This lesson follows a nanobody as it is altered, one step at a time, against a Crp/Fnr family transcriptional regulator from Holdemanella. The target chain shown may be only one domain of that protein. Every structure and every effect on binding described here is a reasonable guess from a structure prediction model; none was measured in a laboratory.

Target sequence: MNRKLFSKFLSENKELRDYIDAYYRKKLSEAIYRQQLMTMNGKNGAVCAFIYYLVGLFGREVKKGIFIDLQVTNDDIAGFCGVSTRNSVNRILRGLRQQGVITMVYHKILVLDVDYLKRYV

Starting binder sequence: QVQLVESGGGLVQAGGSLRLSCTASGRTSSILVMAWFRQAPGKERDRVSAILLDGGLTWYHDSVKGRFTISRDNAKNTVYLQMNSLKPEDTAVYYCAAMSRDGRLGYLGYGYWGQGTQVTVSS

Co-folded model of the target and the binder:
């Protein structure tokens, strides 16, 4: 088997997949921005709304709550929500964890209190 | 306050196609996400596909990627599920569901549900 040809095929498919993922990421960010304008709930509200949308799109029900089957970094959340820094995202997420609204499992969000998030949508 | 009505189910041979429709009425401006779920006998209800109505972001379960396409017609308040290359394991009751700003919190955030439409794929 020609490993060079096979590697080229995978590279070309990966680039297309990355382009599609970036497009979808941009579309979700635009929807979150419009939601912020409509609700005027500030940065906390934007993060809560973002997580709530992820429940509908990527959520899976598990014993303790709803597992969001999407690996999301603090940089991703900051970009999607228009929050100016990773430090602001960290503070907001820490607050949600302390309130028992979310927890983290292997860099993915487990939502413990979906109703709390819904209040900001 | 939102009603969902499905149509388009039926019996089809393996490899065939069907198009499901879900029409929303009532306070449709409050709908954020619409989705198709399915439930086979003895199994739990699984999300098949979802669409974010603002912007059109879509999601597909791995078992249907490349075969099923979700789409919408905003003028008709309707979402569609085009199902191609159908397999016997696609046999299930298919439900339309909506995540709404105003509705009750429901399963995975979906507070409004249609009655379901049967899809049967024969060998």

Residues are numbered sequentially along each chain. In the modelled complex, the binder's third loop (CDR3) did most of the work. M99 and L105 lay against the target's helix residue Y52, and L105 also reached V114, D115 and K118. L108 sat on the strand residues G59, R60, E61 and I66, while Y110 hydrogen-bonded to the backbone of G56. The backbones of S100, R101 and G103 hydrogen-bonded to K118. Elsewhere, L32 in CDR1 met Y53 and V121, W59 in CDR2 met L57 and F58, and framework residue R47 hydrogen-bonded to the backbones of L57 and G59.

At each step, mutations were made in the best design so far, the parent sequence. Try to guess each outcome before reading on.

## Step 1: D54N, Y107D and L108M

D54→N was in CDR2, where the aspartate had no steady target contact. Y107→D and L108→M were in CDR3: Y107 rested on the target's E61, and L108 covered G59, R60, E61 and I66. For this binder, the trio was predicted to hinder binding severely, so the parent sequence stayed. The model could not place the variant with confidence, leaving no new contacts to read. Putting a negative aspartate near the negative E61 may have contributed, but the mutations came together and none can be singled out.

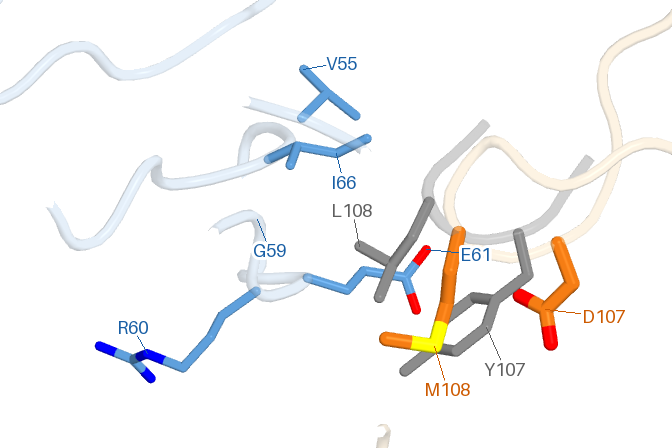
L108→M and Y107→D near target residues V55, G59, R60, E61 and I66, with the old side chains in gray, the new ones in orange and the target's residues in blue. Here and below, any dashes link polar atoms that lie close in one sampled model; the description keeps to bonds found in a majority of the models.

## Step 2: L32S, L57T and R101I

L32→S replaced the CDR1 leucine that met Y53 and V121. L57→T changed a CDR2 leucine only lightly touching the target's own L57. R101→I changed a CDR3 residue that packed on V121 and whose backbone hydrogen-bonded to K118. Benchmarked against the parent sequence, the variant ranked far lower for predicted binding and was dropped. Its placement was too uncertain to interpret. Small, polar serine is probably a poor replacement for leucine beside V121, though the blame cannot be divided.

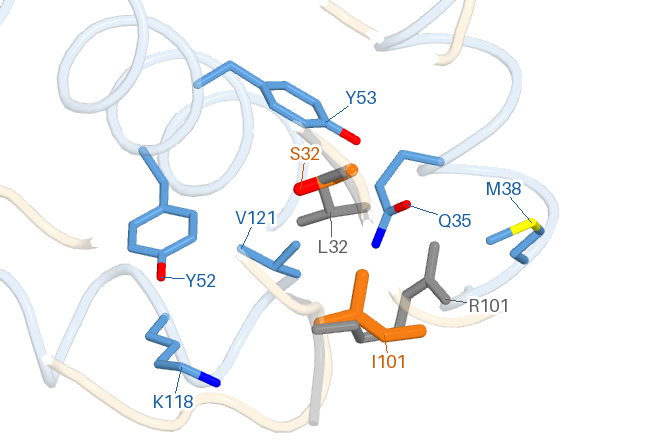
R101→I and L32→S near target residues Q35, M38, Y52, Y53, K118 and V121.

## Step 3: G103L

G103→L put a large side chain on a CDR3 glycine whose backbone hydrogen-bonded to K118. The mutation yielded a binder that, compared to the parent sequence, was predicted to grip the target far less firmly, and it was not kept. No trustworthy pose emerged. Leucine's bulk probably did not suit this spot.

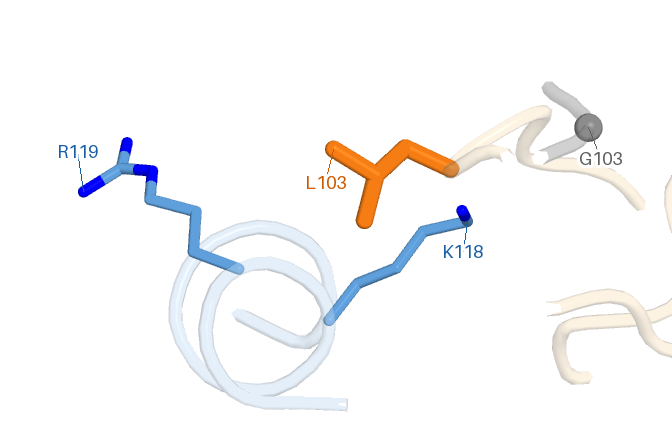
G103→L near target residues K118 and R119.

## Step 4: D54S, M99L and R101K

D54→S again altered the CDR2 aspartate without a steady partner. M99→L replaced the CDR3 methionine on Y52 and G56, and R101→K replaced the arginine beside V121, whose backbone bonded to K118. According to the structural model, the combination sharply decreased predicted binding, and the parent sequence remained. The binder could not be positioned reliably. Leucine is still greasy and lysine still positive, so simple chemistry does not explain the size of the drop.

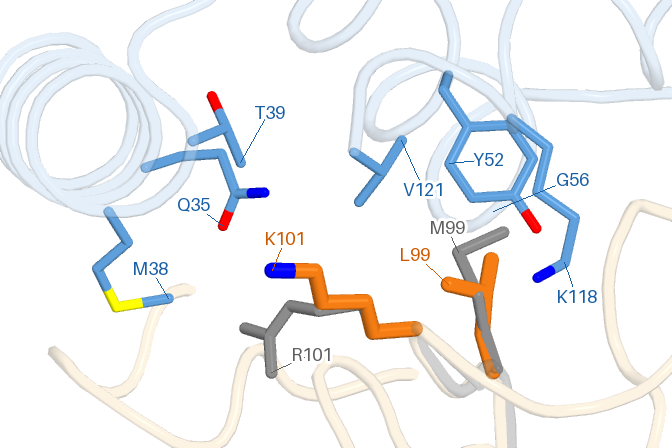
R101→K and M99→L near target residues Q35, M38, T39, Y52, G56, K118 and V121.

## Step 5: L52Y, T58I and S100G

L52→Y changed a CDR2 leucine grazing the target's L57. T58→I, also in CDR2, changed a threonine with no steady contact. S100→G changed a CDR3 serine whose backbone hydrogen-bonded to K118. For this binder, the three together were expected to hinder binding severely, and they were discarded. Again the model settled on no dependable pose. Tyrosine's extra size at 52 is one possible problem, but nothing here isolates it.

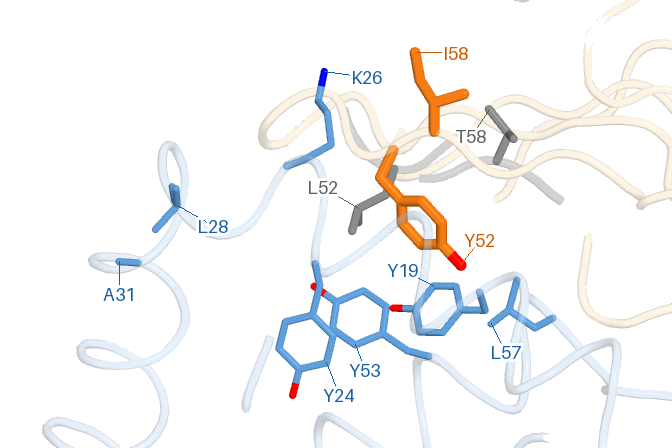
L52→Y and T58→I near target residues Y19, Y24, K26, L28, A31, Y53 and L57.

## Step 6: L53P

L53→P changed a CDR2 leucine that made no steady target contact. Benchmarked against the parent sequence, the variant ranked higher for predicted binding and became the new parent sequence. P53 made no steady contact either. The gains lay elsewhere in the binder: L32 added Y52, V33 met Y53, and R47 packed on the target's L57. Perhaps a bulky, greasy leucine was simply of little use without a partner here.

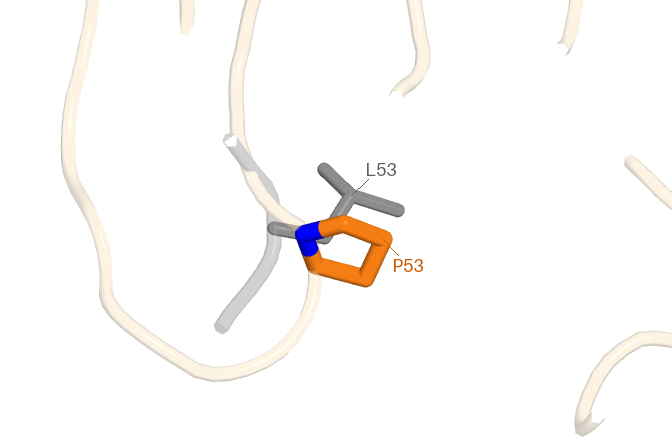
L53→P, with no target residue close enough to be drawn.

## Step 7: G103A

G103→A returned to the glycine whose backbone hydrogen-bonded to K118, this time adding only a small side chain. The mutation yielded a binder that, compared to the parent sequence, was predicted to grip the target about as firmly; it was not carried forward. A103 kept the backbone bond to K118, though R101 lost a hydrogen bond to Q35. Alanine is probably small enough to be tolerated where leucine was not.

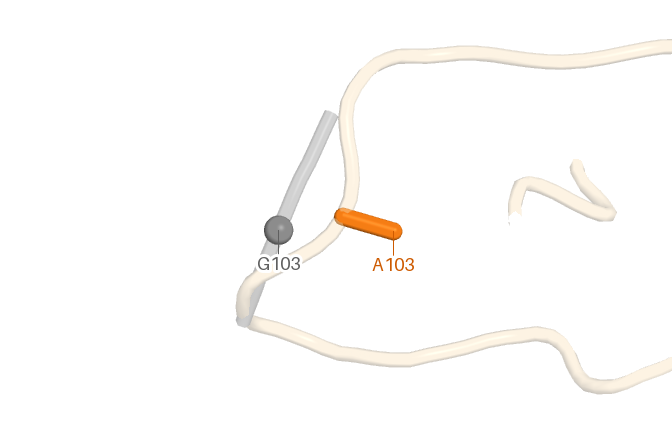
G103→A, with no target residue close enough to be drawn.

## Step 8: W59M, R101K and L105P

W59→M replaced the CDR2 tryptophan resting on F58. R101→K replaced the CDR3 arginine that hydrogen-bonded to Q35, packed on V121 and held K118 through its backbone. L105→P replaced the CDR3 leucine on Y52 and V114. According to the structural model, the trio increased predicted binding, and all three mutations joined the parent sequence. M59 now packed on Y24, while P105 met V114, D115 and K118. K101 kept only its backbone bond to K118. M99 also gained Y53, and the binder's L57 moved from Y24 to the target's L57. The improvement belongs to the set, not to any one member.

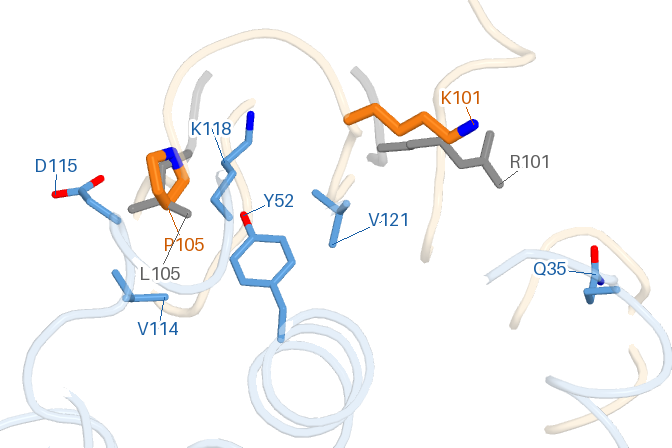
L105→P and R101→K near target residues Q35, Y52, V114, D115, K118 and V121.

## Step 9: I31S, D54S and G56S

I31→S changed a CDR1 isoleucine without a steady contact. D54→S removed an aspartate that now formed a salt bridge with R34 and both hydrogen-bonded to and packed on Q35. G56→S changed a CDR2 glycine lightly touching K27, A31 and R34. For this binder, the trio was predicted to be roughly binding-neutral, so the parent sequence stayed. The pose shifted: S54 met E30 and Y33, S56 met E30, and S31 grazed Y53. L32 lost Y52, Y53 and V121, while A50, P53 and L57 of the binder gained contacts with L57, Y33 and F58. New contacts may have offset the lost ones.

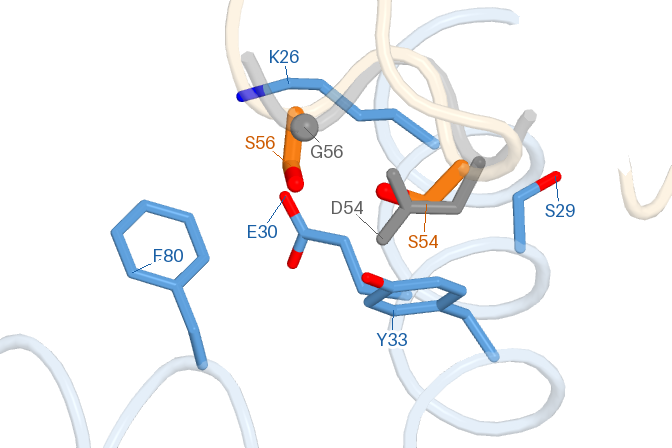
D54→S and G56→S near target residues K26, S29, E30, Y33 and F80.

## Step 10: D54S

D54→S was now tested alone, removing the aspartate that paired with R34 and Q35. Benchmarked against the parent sequence, the variant ranked about equally for predicted binding and was not adopted. S54 had no steady contact, since uncharged serine cannot form the salt bridge; R47 gained packing on G56. The lesson is that a visible salt bridge need not carry much predicted binding.

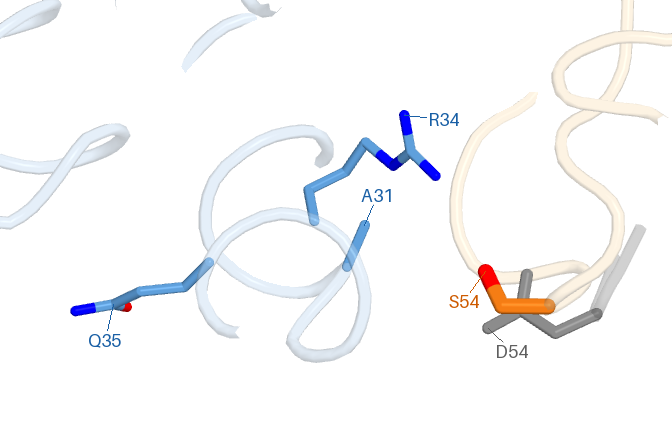
D54→S near target residues A31, R34 and Q35.

## Step 11: M99L

M99→L was also tested alone, at the CDR3 methionine packed on Y52, Y53 and G56. The mutation yielded a binder that, compared to the parent sequence, was predicted to grip the target far less firmly, and it was rejected. L99 kept only Y52. The pose shifted, and V33 lost Y53, D54 lost R34 and the binder's L57 lost K27. Leucine is shorter than methionine and may not reach as many partners.

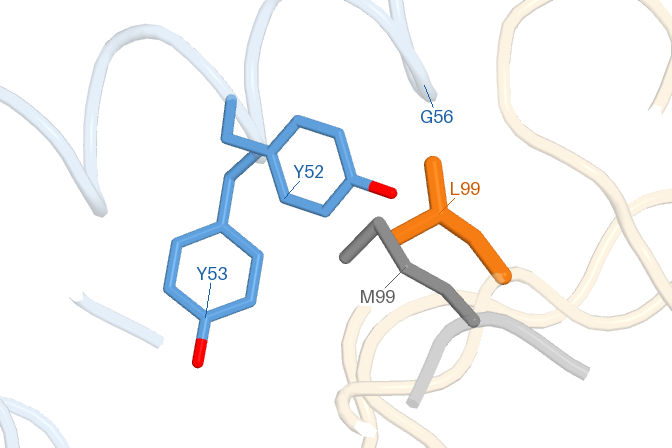
M99→L near target residues Y52, Y53 and G56.

## Step 12: G56S

G56→S, alone this time, changed the CDR2 glycine that grazed K27, A31 and R34. According to the structural model, it sharply decreased predicted binding, and the parent sequence stayed. S56 had no steady contact, D54 lost its salt bridge with R34, and the binder's L57 left K27. The lost salt bridge is an unlikely full explanation, given Step 10. Serine's added size may have fitted poorly in this pose, although the shifted pose of Step 9 accommodated it.

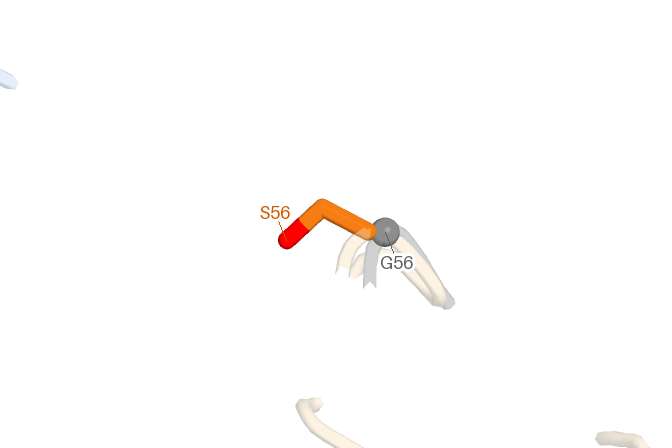
G56→S, with no target residue close enough to be drawn.

## Step 13: L52R

L52→R changed the CDR2 leucine, which now packed on Y53. For this binder, the mutation was predicted to hinder binding severely, and it was left out. R52 still packed on Y53 and gained a hydrogen bond to Y19, but the pose shifted. D54 lost R34, and the binder's L57 lost K27 and L28. A long, charged side chain was probably a poor fit for a greasy position, and one new hydrogen bond did not compensate.

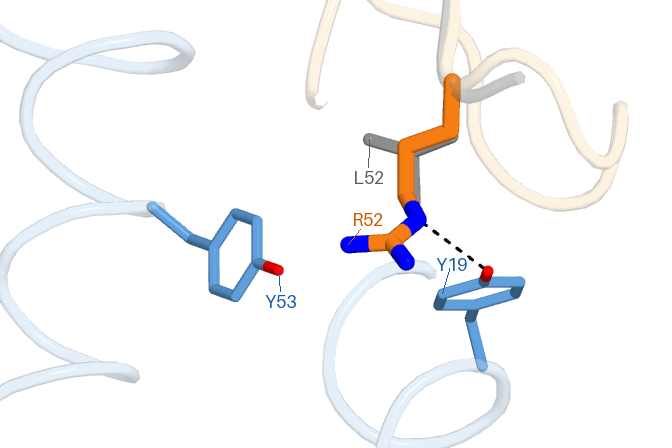
L52→R near target residues Y19 and Y53.

## Step 14: L32F, S100A and Y110M

L32→F changed the CDR1 leucine on Y52, Y53 and V121. In CDR3, S100→A changed a serine grazing K118, and Y110→M changed the tyrosine that packed on G56 and hydrogen-bonded to its backbone. Benchmarked against the parent sequence, the variant ranked far lower for predicted binding and was set aside. No pose was clear enough to analyze. Methionine is a poor stand-in for tyrosine's hydrogen bonding, but this step alone cannot apportion the loss.

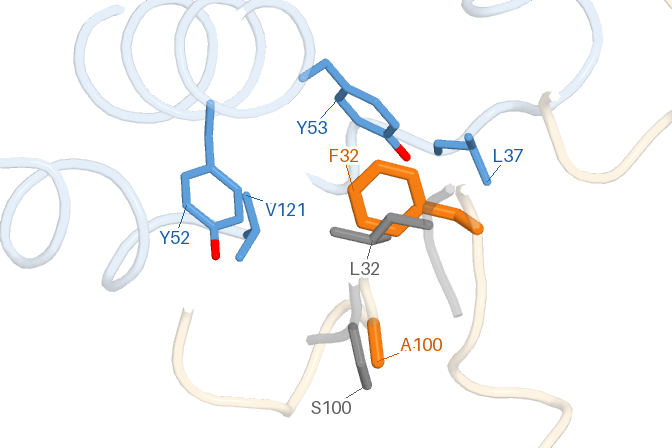
L32→F and S100→A near target residues L37, Y52, Y53 and V121.

## Step 15: L32F

L32→F was then isolated, at the leucine touching Y52, Y53 and V121. The mutation yielded a binder that, compared to the parent sequence, was predicted to grip the target far less firmly, so leucine stayed. F32 kept Y53 and V121 but lost Y52. In CDR3, K101 lost its backbone bond to K118, and P105 lost V114 and D115. The larger aromatic ring probably disturbed the neighboring fit.

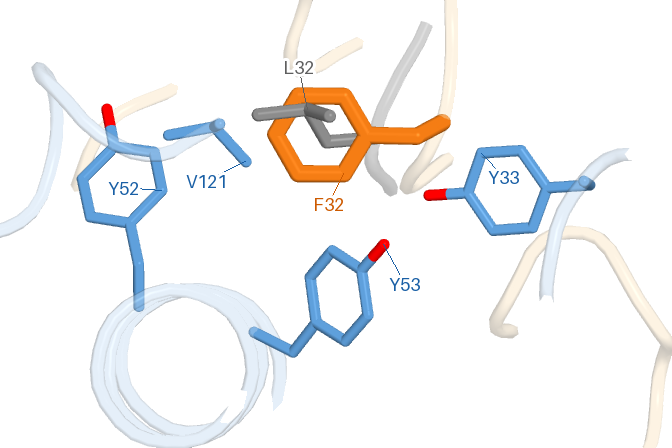
L32→F near target residues Y33, Y52, Y53 and V121.

## Step 16: M99L, G106E and Y107R

All three mutations were in CDR3. M99→L changed the methionine on Y52, Y53 and G56; G106→E changed a glycine with no steady contact; Y107→R changed the tyrosine on E61. According to the structural model, the combination sharply decreased predicted binding, and it was not kept. L99 lost Y53, and E106 touched nothing steadily. R107 gained a salt bridge with E61, as opposite charges allow, but this did not rescue the variant. M99→L had been just as unfavorable alone, so it may account for much of the loss.

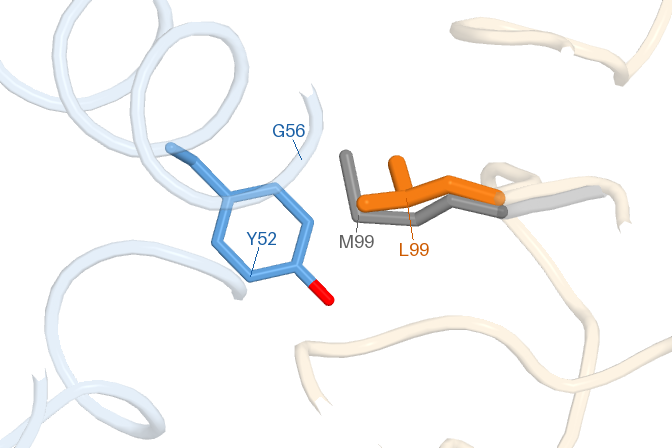
M99→L near target residues Y52 and G56.

## Step 17: P53Q

P53→Q changed the CDR2 proline brought in at Step 6, which now lightly touched Q35. For this binder, the mutation was predicted to be about binding-neutral, and proline was retained. Q53 had no steady contact. S100 gained a backbone hydrogen bond to K118, while D54 lost R34 and the binder's L57 lost L28. With little contact at position 53, a polar side chain was plausibly as acceptable as proline.

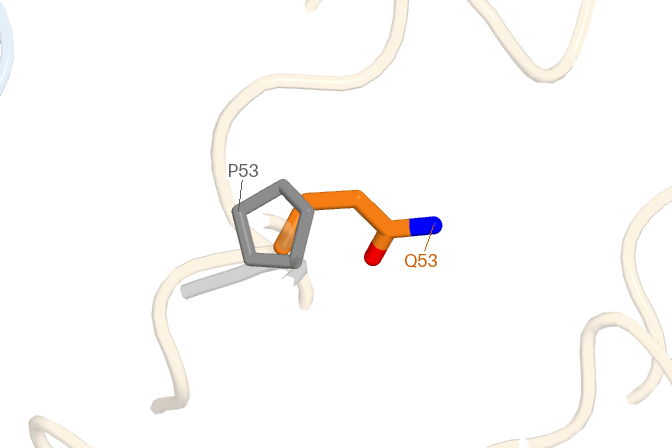
P53→Q, with no target residue close enough to be drawn.

## The final design

The best design was the parent sequence left after Step 8, carrying L53→P, W59→M, R101→K and L105→P. It was predicted to bind far better than the starting design, though its modelled interface is only moderately confident.

Final binder sequence: QVQLVESGGGLVQAGGSLRLSCTASGRTSSILVMAWFRQAPGKERDRVSAILPDGGLTMYHDSVKGRFTISRDNAKNTVYLQMNSLKPEDTAVYYCAAMSKDGRPGYLGYGYWGQGTQVTVSS

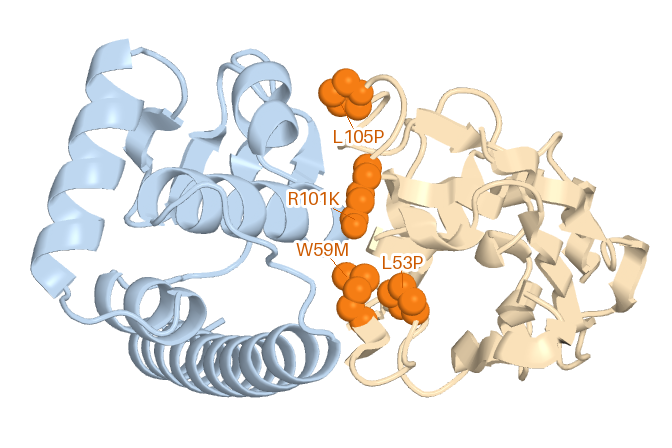
The whole final complex, with the target in pale blue, the binder in pale orange and the side chains that differ from the start as orange spheres.

## What this target wants from a binder

The predictions favor a greasy surface against the target's Y52, Y53 and G56. M99 is the clearest case: leucine was strongly unfavorable there in every test, including alone. At L32, phenylalanine alone was strongly unfavorable, and serine fared badly in a group, so a medium-sized greasy side chain looks best. L52 also appears to need to stay greasy: arginine failed alone, and tyrosine failed in company.

Near K118, the predictions favor a small residue at 103, where glycine and alanine were about equal but leucine was strongly unfavorable. Proline at 105, lysine at 101 and methionine at 59 are supported only as a set, and lysine at 101 also appeared in a losing group. Y107, L108 and Y110 cover E61, the neighboring strand and G56. Keeping them is sensible, but their replacements were tested only in groups.

CDR2 offers more freedom in places. Position 53 favored proline over leucine, with glutamine about equal to proline. D54 could become serine with little predicted cost, despite its salt bridge. G56 is best left as glycine in this pose, since serine was harmful alone and tolerated only alongside other mutations in a shifted pose.

Above all, the predictions advise against adding bulk at G103, placing charge at L52, or assuming that similar greasy side chains are interchangeable. They also warn against judging a mutation by one new polar contact: both R52 and R107 gained one in variants that ranked far lower.